# Editing a nanobody against a WYL domain-containing protein

The target is a WYL domain-containing protein from Paenibacillaceae.

Target sequence: MQKYIGKDVQLIYVDRKGNVSIRNVRVLVTGDQRFLAYCYEAKAVRTFNRSGVVDIELVSSKPLHGSALSSYSNSV

Starting nanobody, numbered sequentially along its chain: QVQLVETGGGLVQPGGSLRLSCTASGFSSSYKTATWYRQAPGKQRELVAVIRIKDGSTNYTDSVRGRFTISRDNTKNMVYLQMNSLKPEDTAVYYCNVFGDSSWGQGTQVTVSS

Backbone model:
């Protein structure tokens, strides 16, 4: 997580209710069990459990060819 | 680059079942999570189910939990989505992918209609 501080990332995230979703966030501060990030969907800073992160990927702002438009929509 | 081929879609009545298959060529052991997404007309592509490659653990969105099952066969580079108790709102093009890869297959159409 520390290498993502200040960067936009896409998460596969599982919430407390067990729902899996894609979250687009800017990582702000990292701790041992939780991290703070600006959540673009919520337009707010949120606390995330590190245990809820199934996978994480840096977001490219550059759209790719036709499938990239779909990826861009899914990523942003 | 991973090349992905989705199959198994079709027309089915509400309450029916379908099994989707995903064949991945060029699949690398560095990928950590296999995924299924769906996209209904006029809507954004949404995540449906994930399976971690390392331990086989699965997670689902609320709308499909209890009805859909993601699975994989490492010996054949195959990922599956078993869809039971299908509803009209499940109508969409279904895509498999590995998280972090920007390449997409053509998807497979699932239509649930009486």
């Amino acid at each position: 997580m520390q290498k993502y501080i200040g960067k936009d990332v896409q998460l596969i995230y599982v919430d407390r209710k067990g729902n899996v979703s894609i979250r687009n966030v800017r990582v702000l501060v990292t701790g041992d069990q939780r991290f703070l990030a600006y959540c673009y969907e919520a337009k707010a800073v949120r606390t995330f459990n590190r245990s809820g992160v199934v996978d994480i990927e840096l977001v490219s702002s550059k759209p790719l060819h036709g499938s990239a438009l779909s990826s861009y929509s899914n990523s942003v | 680059q991973v090349q992905l081929v989705e199959t198994g879609g079709g027309l089915v009545q509400p309450g029916g079942s379908l099994r989707l298959s995903c064949t991945a060529s060029g699949f690398s052991s560095s990928y950590k999570t296999a995924t299924w997404y769906r996209q209904a007309p006029g809507k954004q592509r949404e995540l449906v189910a994930v399976i971690r490659i390392k331990d086989g653990s699965t997670n689902y969105t609320d709308s499909v939990r209890g009805r859909f099952t993601i699975s994989r066969d490492n010996t054949k580079n195959m990922v599956y989505l078993q869809m039971n108790s299908l509803k009209p709102e499940d109508t969409a093009v279904y895509y498999c992918n590995v998280f972090g890869d920007s390449s997409w297959g053509q998807g497979t159409q699932v239509t649930v209609s009486s």

Every structure and binding effect here is computed rather than measured, and may be mistaken.

## CDR3 and the CDR2 contacts

What are G100E and S102R likely to do to binding?

Result: Likely diminish it sharply. In the parent, the best design so far, CDR3 residue G100 grazes target E57, while S102 makes no lasting contact. The candidate has no reliable pose. A glutamate beside the target's glutamate could be repelled, though the two edits cannot be separated.

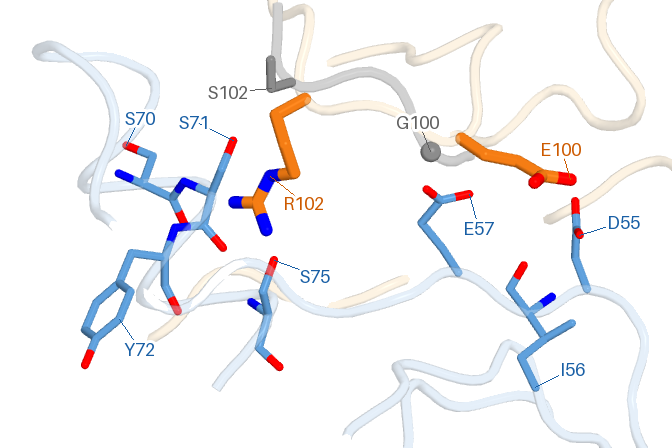
G100E and S102R on the parent's pose near target D55, I56 and E57, with old side chains gray, new ones orange and target residues blue. The close-ups each come from a single predicted structure, whose polar contacts are dashed; a bond that most other predictions lack is treated as absent in the text.

How would you characterise the binding outcome of V50W with F99R?

Result: Severely impaired binding is predicted. The parent's V50, in CDR2, rests on target I12 and V20. Its F99, in CDR3, lies across target Q10, L11, I12, I22, D55, I56 and E57. No convincing pose survives. Tryptophan may crowd the first site, and arginine replaces a flat, nonpolar ring with a flexible, charged chain at the second.

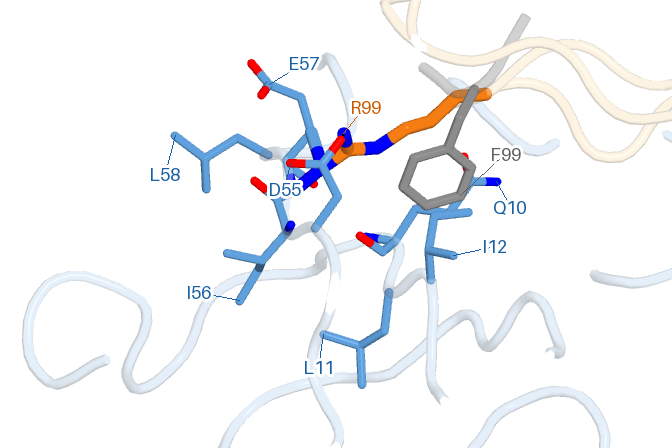
F99R with target Q10, L11, I12 and D55 to L58.

Which direction does binding move with V50L and N59S?

Result: Steeply downward, in the prediction. Both CDR2 residues touch target V20 in the parent, with V50 also meeting I12 and N59 meeting V14. The candidate cannot be placed with confidence. Lengthening one side chain and shortening the other may spoil a close fit against this hydrophobic patch.

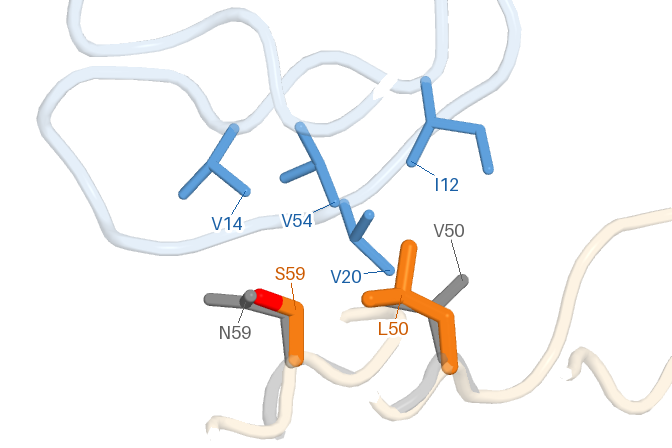
V50L and N59S on the parent's pose, with target I12, V14, V20 and V54.

What is the expected binding outcome of F99I with G100V?

Result: Probably much weaker binding. The broad contact of binder F99 and the light touch of G100 give way to an uncertain pose. Isoleucine is hydrophobic but lacks the ring's flat face, and valine restricts a backbone that glycine leaves flexible. Either could matter.

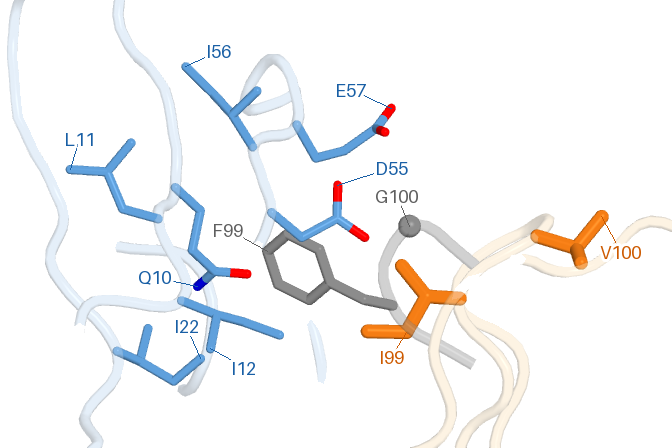
F99I and G100V on the parent's pose, with target I12, I22 and D55 to E57.

## Around target V54, D55 and E57

Is the S57T and G100R candidate worth pursuing for binding?

Result: No, it is predicted to bind worse. Binder position 57, in CDR2, has no stable contact with either side chain. R100 trades glycine's brush with target E57 for a salt bridge to target D55, and the pose shifts. The charges suit each other, but the rearrangement may cost more than the bridge provides.

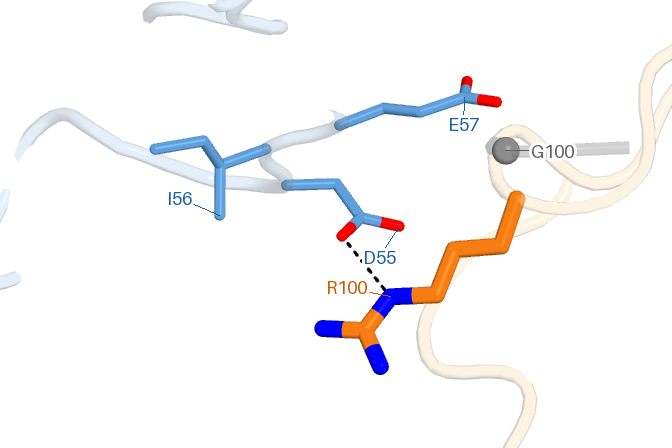
G100R near target D55, I56 and E57, with the parent laid onto the new pose.

What are Y31R and S57E likely to do to binding?

Result: Likely enhance it, and this candidate becomes the parent. Neither original residue holds a contact. Now R31, in CDR1, just reaches target D55, and the binder's E57 just reaches target V54. Arginine plausibly complements the acidic surface, but such faint contacts do not establish which edit helps.

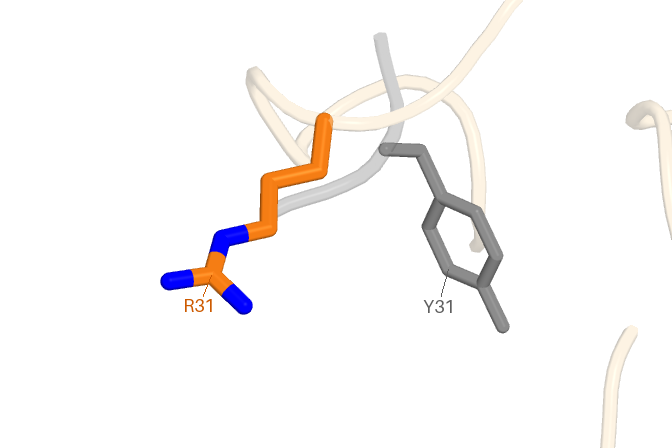
Y31R, with no target residue close enough to be drawn.

How would you describe the binding outcome of N59L with F99L?

Result: Greatly impaired binding is expected. In the parent, N59 sits against target V14 and V20, and F99 covers the patch around target I12 and I22. The candidate has no dependable pose. Leucine looks suitable for these nonpolar neighbors, so the loss suggests that shape matters as well as hydrophobicity at one or both sites.

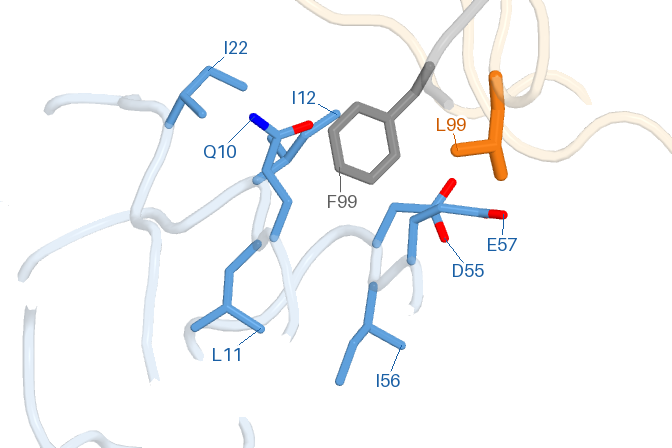
F99L on the parent's pose, with target Q10, L11, I12 and I22.

Which way does binding move with E57I and G100V?

Result: Far downward, as modelled. The parent's E57 only skims target V54, and its G100 skims target E57, yet replacing them leaves the pose unresolved. Those contacts explain little. G100V has now appeared in two large predicted losses, which hints that the loop tolerates a branched residue poorly there.

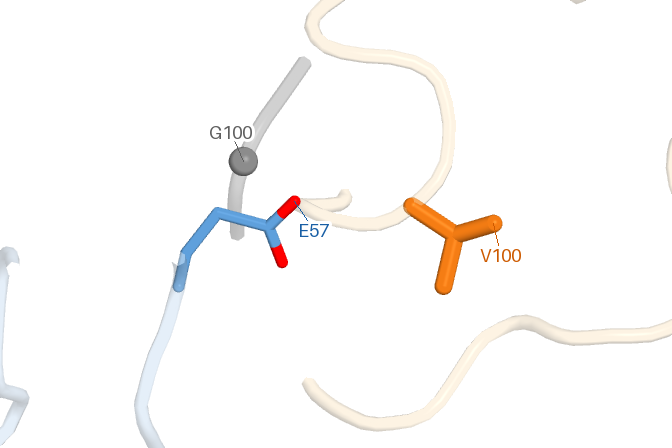
G100V on the parent's pose beside target E57.

## The I12 patch and the CDR3 loop

What binding outcome is expected from V50T with D101Y?

Result: Probably improved binding, so both edits carry forward. Binder T50 keeps valine's contact with target I12 but loses the one with V20. Position 101, in CDR3, makes no steady contact before or after. Threonine preserves valine's branched shape, and removing aspartate might ease repulsion from the target's acidic residues, but the contacts alone do not explain the gain.

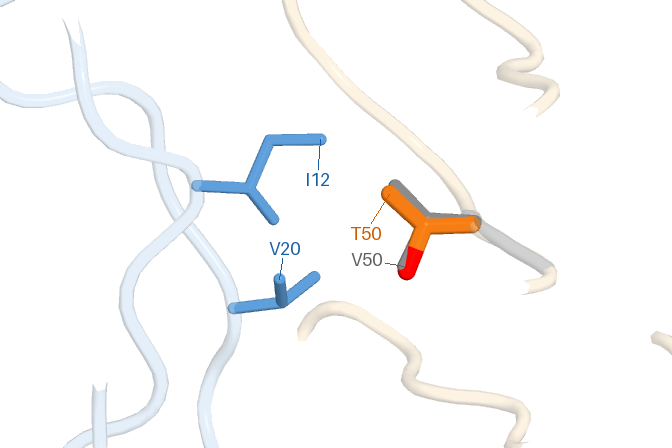
V50T with target I12 and V20, the parent laid onto the new pose.

Is the T50N and G100P candidate worth pursuing for binding?

Result: No, its predicted binding is far worse. The parent's T50 leans on target I12 and its G100 brushes target E57, whereas the candidate finds no credible pose. Asparagine lacks threonine's methyl group for nonpolar packing, and proline constrains the backbone right beside binder F99. Either change could disturb the fit.

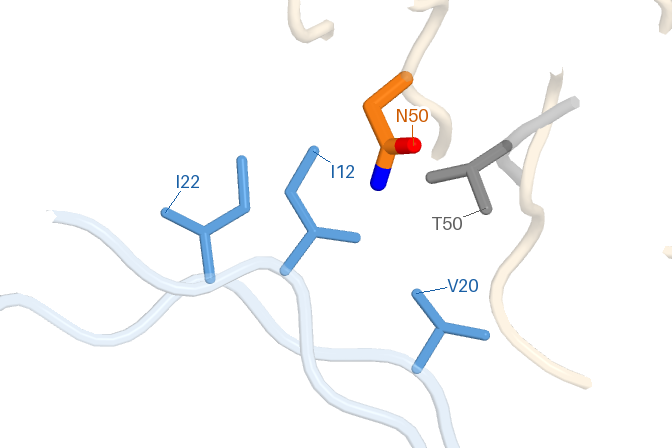
T50N with target I12, V20 and I22.

What are F99M and G100K likely to do to binding?

Result: Likely weaken it greatly. The ring's wide contact and glycine's slight one are replaced by an arrangement too uncertain to interpret. Flexible methionine may be a poor substitute for rigid phenylalanine. Lysine offers a positive charge near target E57, but that does not rescue the pair.

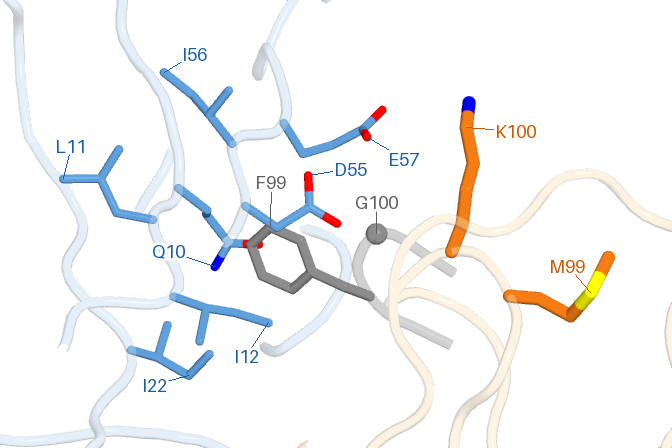
F99M and G100K on the parent's pose, with target I12, I22 and D55 to E57.

## The CDR loops and the target's D55 strand

How would you characterise binding after T33V and S102L?

Result: Impaired, according to the prediction. The parent's T33, in CDR1, nestles against target I12 and D55 and hydrogen-bonds to D55 through both side chain and backbone. V33 keeps the packing but loses the hydrogen bonding, while L102 gains a glancing contact with target S71.

The pose shifts, bringing binder Y37 against target I22 and letting binder R65 hydrogen-bond to target N19. These gains apparently fall short, and the missing threonine hydroxyl is a plausible reason.

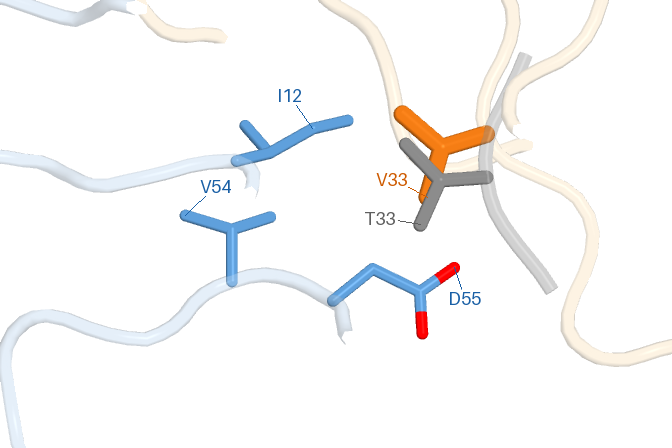
T33V with target I12, V54 and D55.

Which direction does binding move with T58P and Y101S?

Result: Upward, in the prediction, making this the new parent. Neither position 58 in CDR2 nor 101 in CDR3 holds a target contact before or after, but the pose shifts. Binder R31 gains a salt bridge to target E57, and binder K32 settles against target D55.

Binder T33 loses its backbone hydrogen bond to target D55, and binder R52 loses its bond to the backbone of target V54. The benefit seems indirect, perhaps arising from altered loop shape.

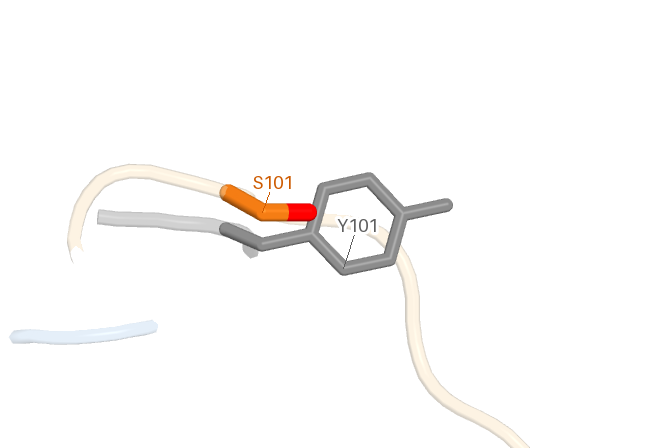
Y101S, with no target residue close enough to be drawn.

What is the expected binding outcome of F99T with S102N?

Result: Probably a large drop in binding. The parent's S102 has no regular partner, while F99 spans the target's I12 and D55 strands. The candidate yields no trustworthy pose. Small, polar threonine is unlikely to cover the same surface, making it the stronger suspect.

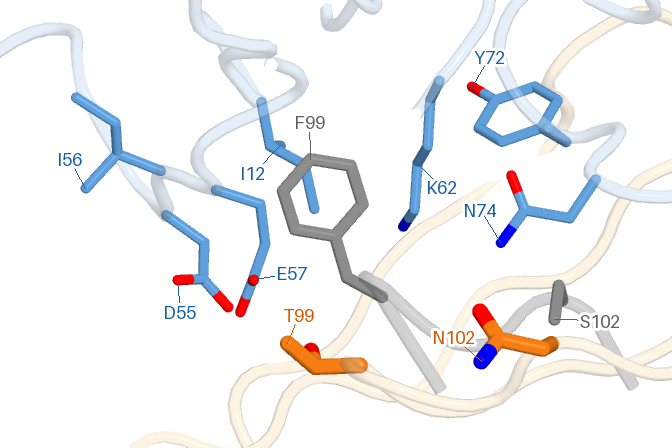
F99T and S102N on the parent's pose, with target I12, D55 to E57 and Y72.

Is the T33V and F99G candidate worth pursuing for binding?

Result: No, it is expected to bind far worse. In the parent, T33 and F99 both touch target I12 and D55. These edits remove the hydroxyl that bonds to D55 along with the entire ring, and no clear pose remains. Too little may be left to hold this part of the interface.

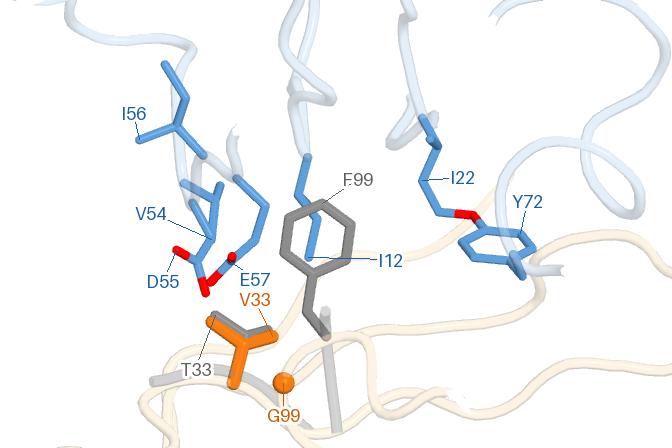
T33V and F99G on the parent's pose, with target I12, I22 and D55.

What are F99R and S101K likely to do to binding?

Result: Likely diminish it substantially. Binder R99 forms salt bridges with target D55 and E57, hydrogen-bonds to the side chain and backbone of Q10, and lies against Q10, I12 and D55. It loses phenylalanine's packing on target L11, I22, I56 and E57. K101, like serine, has no steady contact.

Binder R31 also loses its salt bridge to target E57, and binder R52 its packing on target V54. The new polar contacts apparently cannot repay these losses.

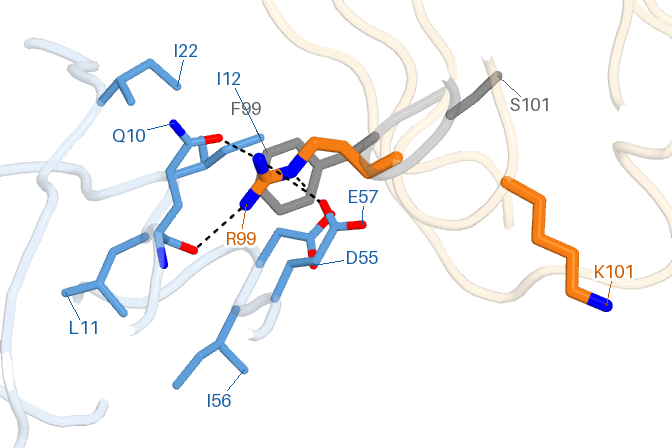
F99R and S101K with target Q10, I12, I22, D55 and E57.

## What this target wants

The best design is the T58P and Y101S candidate. It differs from the start by Y31R, V50T, S57E, T58P and D101S, with a confidently modelled interface and far better predicted binding.

Final nanobody: QVQLVETGGGLVQPGGSLRLSCTASGFSSSRKTATWYRQAPGKQRELVATIRIKDGEPNYTDSVRGRFTISRDNTKNMVYLQMNSLKPEDTAVYYCNVFGSSSWGQGTQVTVSS

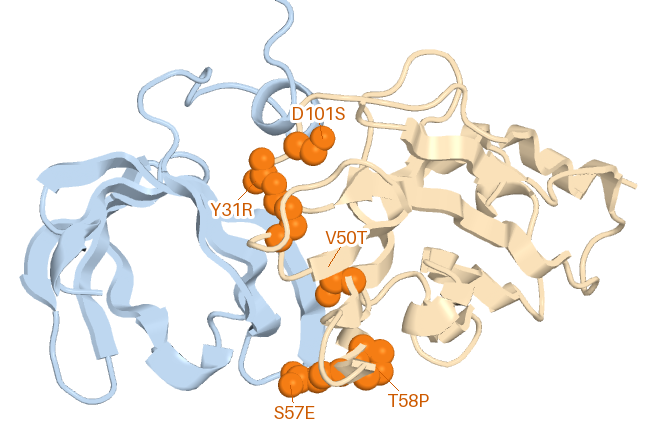
The final complex, with the target pale blue, the binder pale orange and side chains that differ from the start as orange spheres.

The predictions favor keeping binder F99 across the target's I12, I22 and D55 to E57 surface, with glycine beside it at 100. Every candidate replacing either fares worse, although each carries a second edit. Binder position 50 appears to suit a small, branched residue against target I12, and N59 is best left against target V14 and V20.

At the acidic edge, the models favor binder T33 hydrogen-bonding to target D55, K32 resting against it, R31 pairing with target E57, and R52 packing on target V54. The unedited framework supplies the rest: binder L47 covers target V20 to I22, Y60 bonds backbone to backbone with target V20, and D62 and R65 hydrogen-bond to target N19 and G18, respectively.

The predictions argue against adding bulk at binder position 50, removing the hydroxyl at 33, or giving up F99 or G100 for a salt bridge. Their gains come from pairs of edits that leave the ring and its glycine in place, each including a position with little or no direct contact.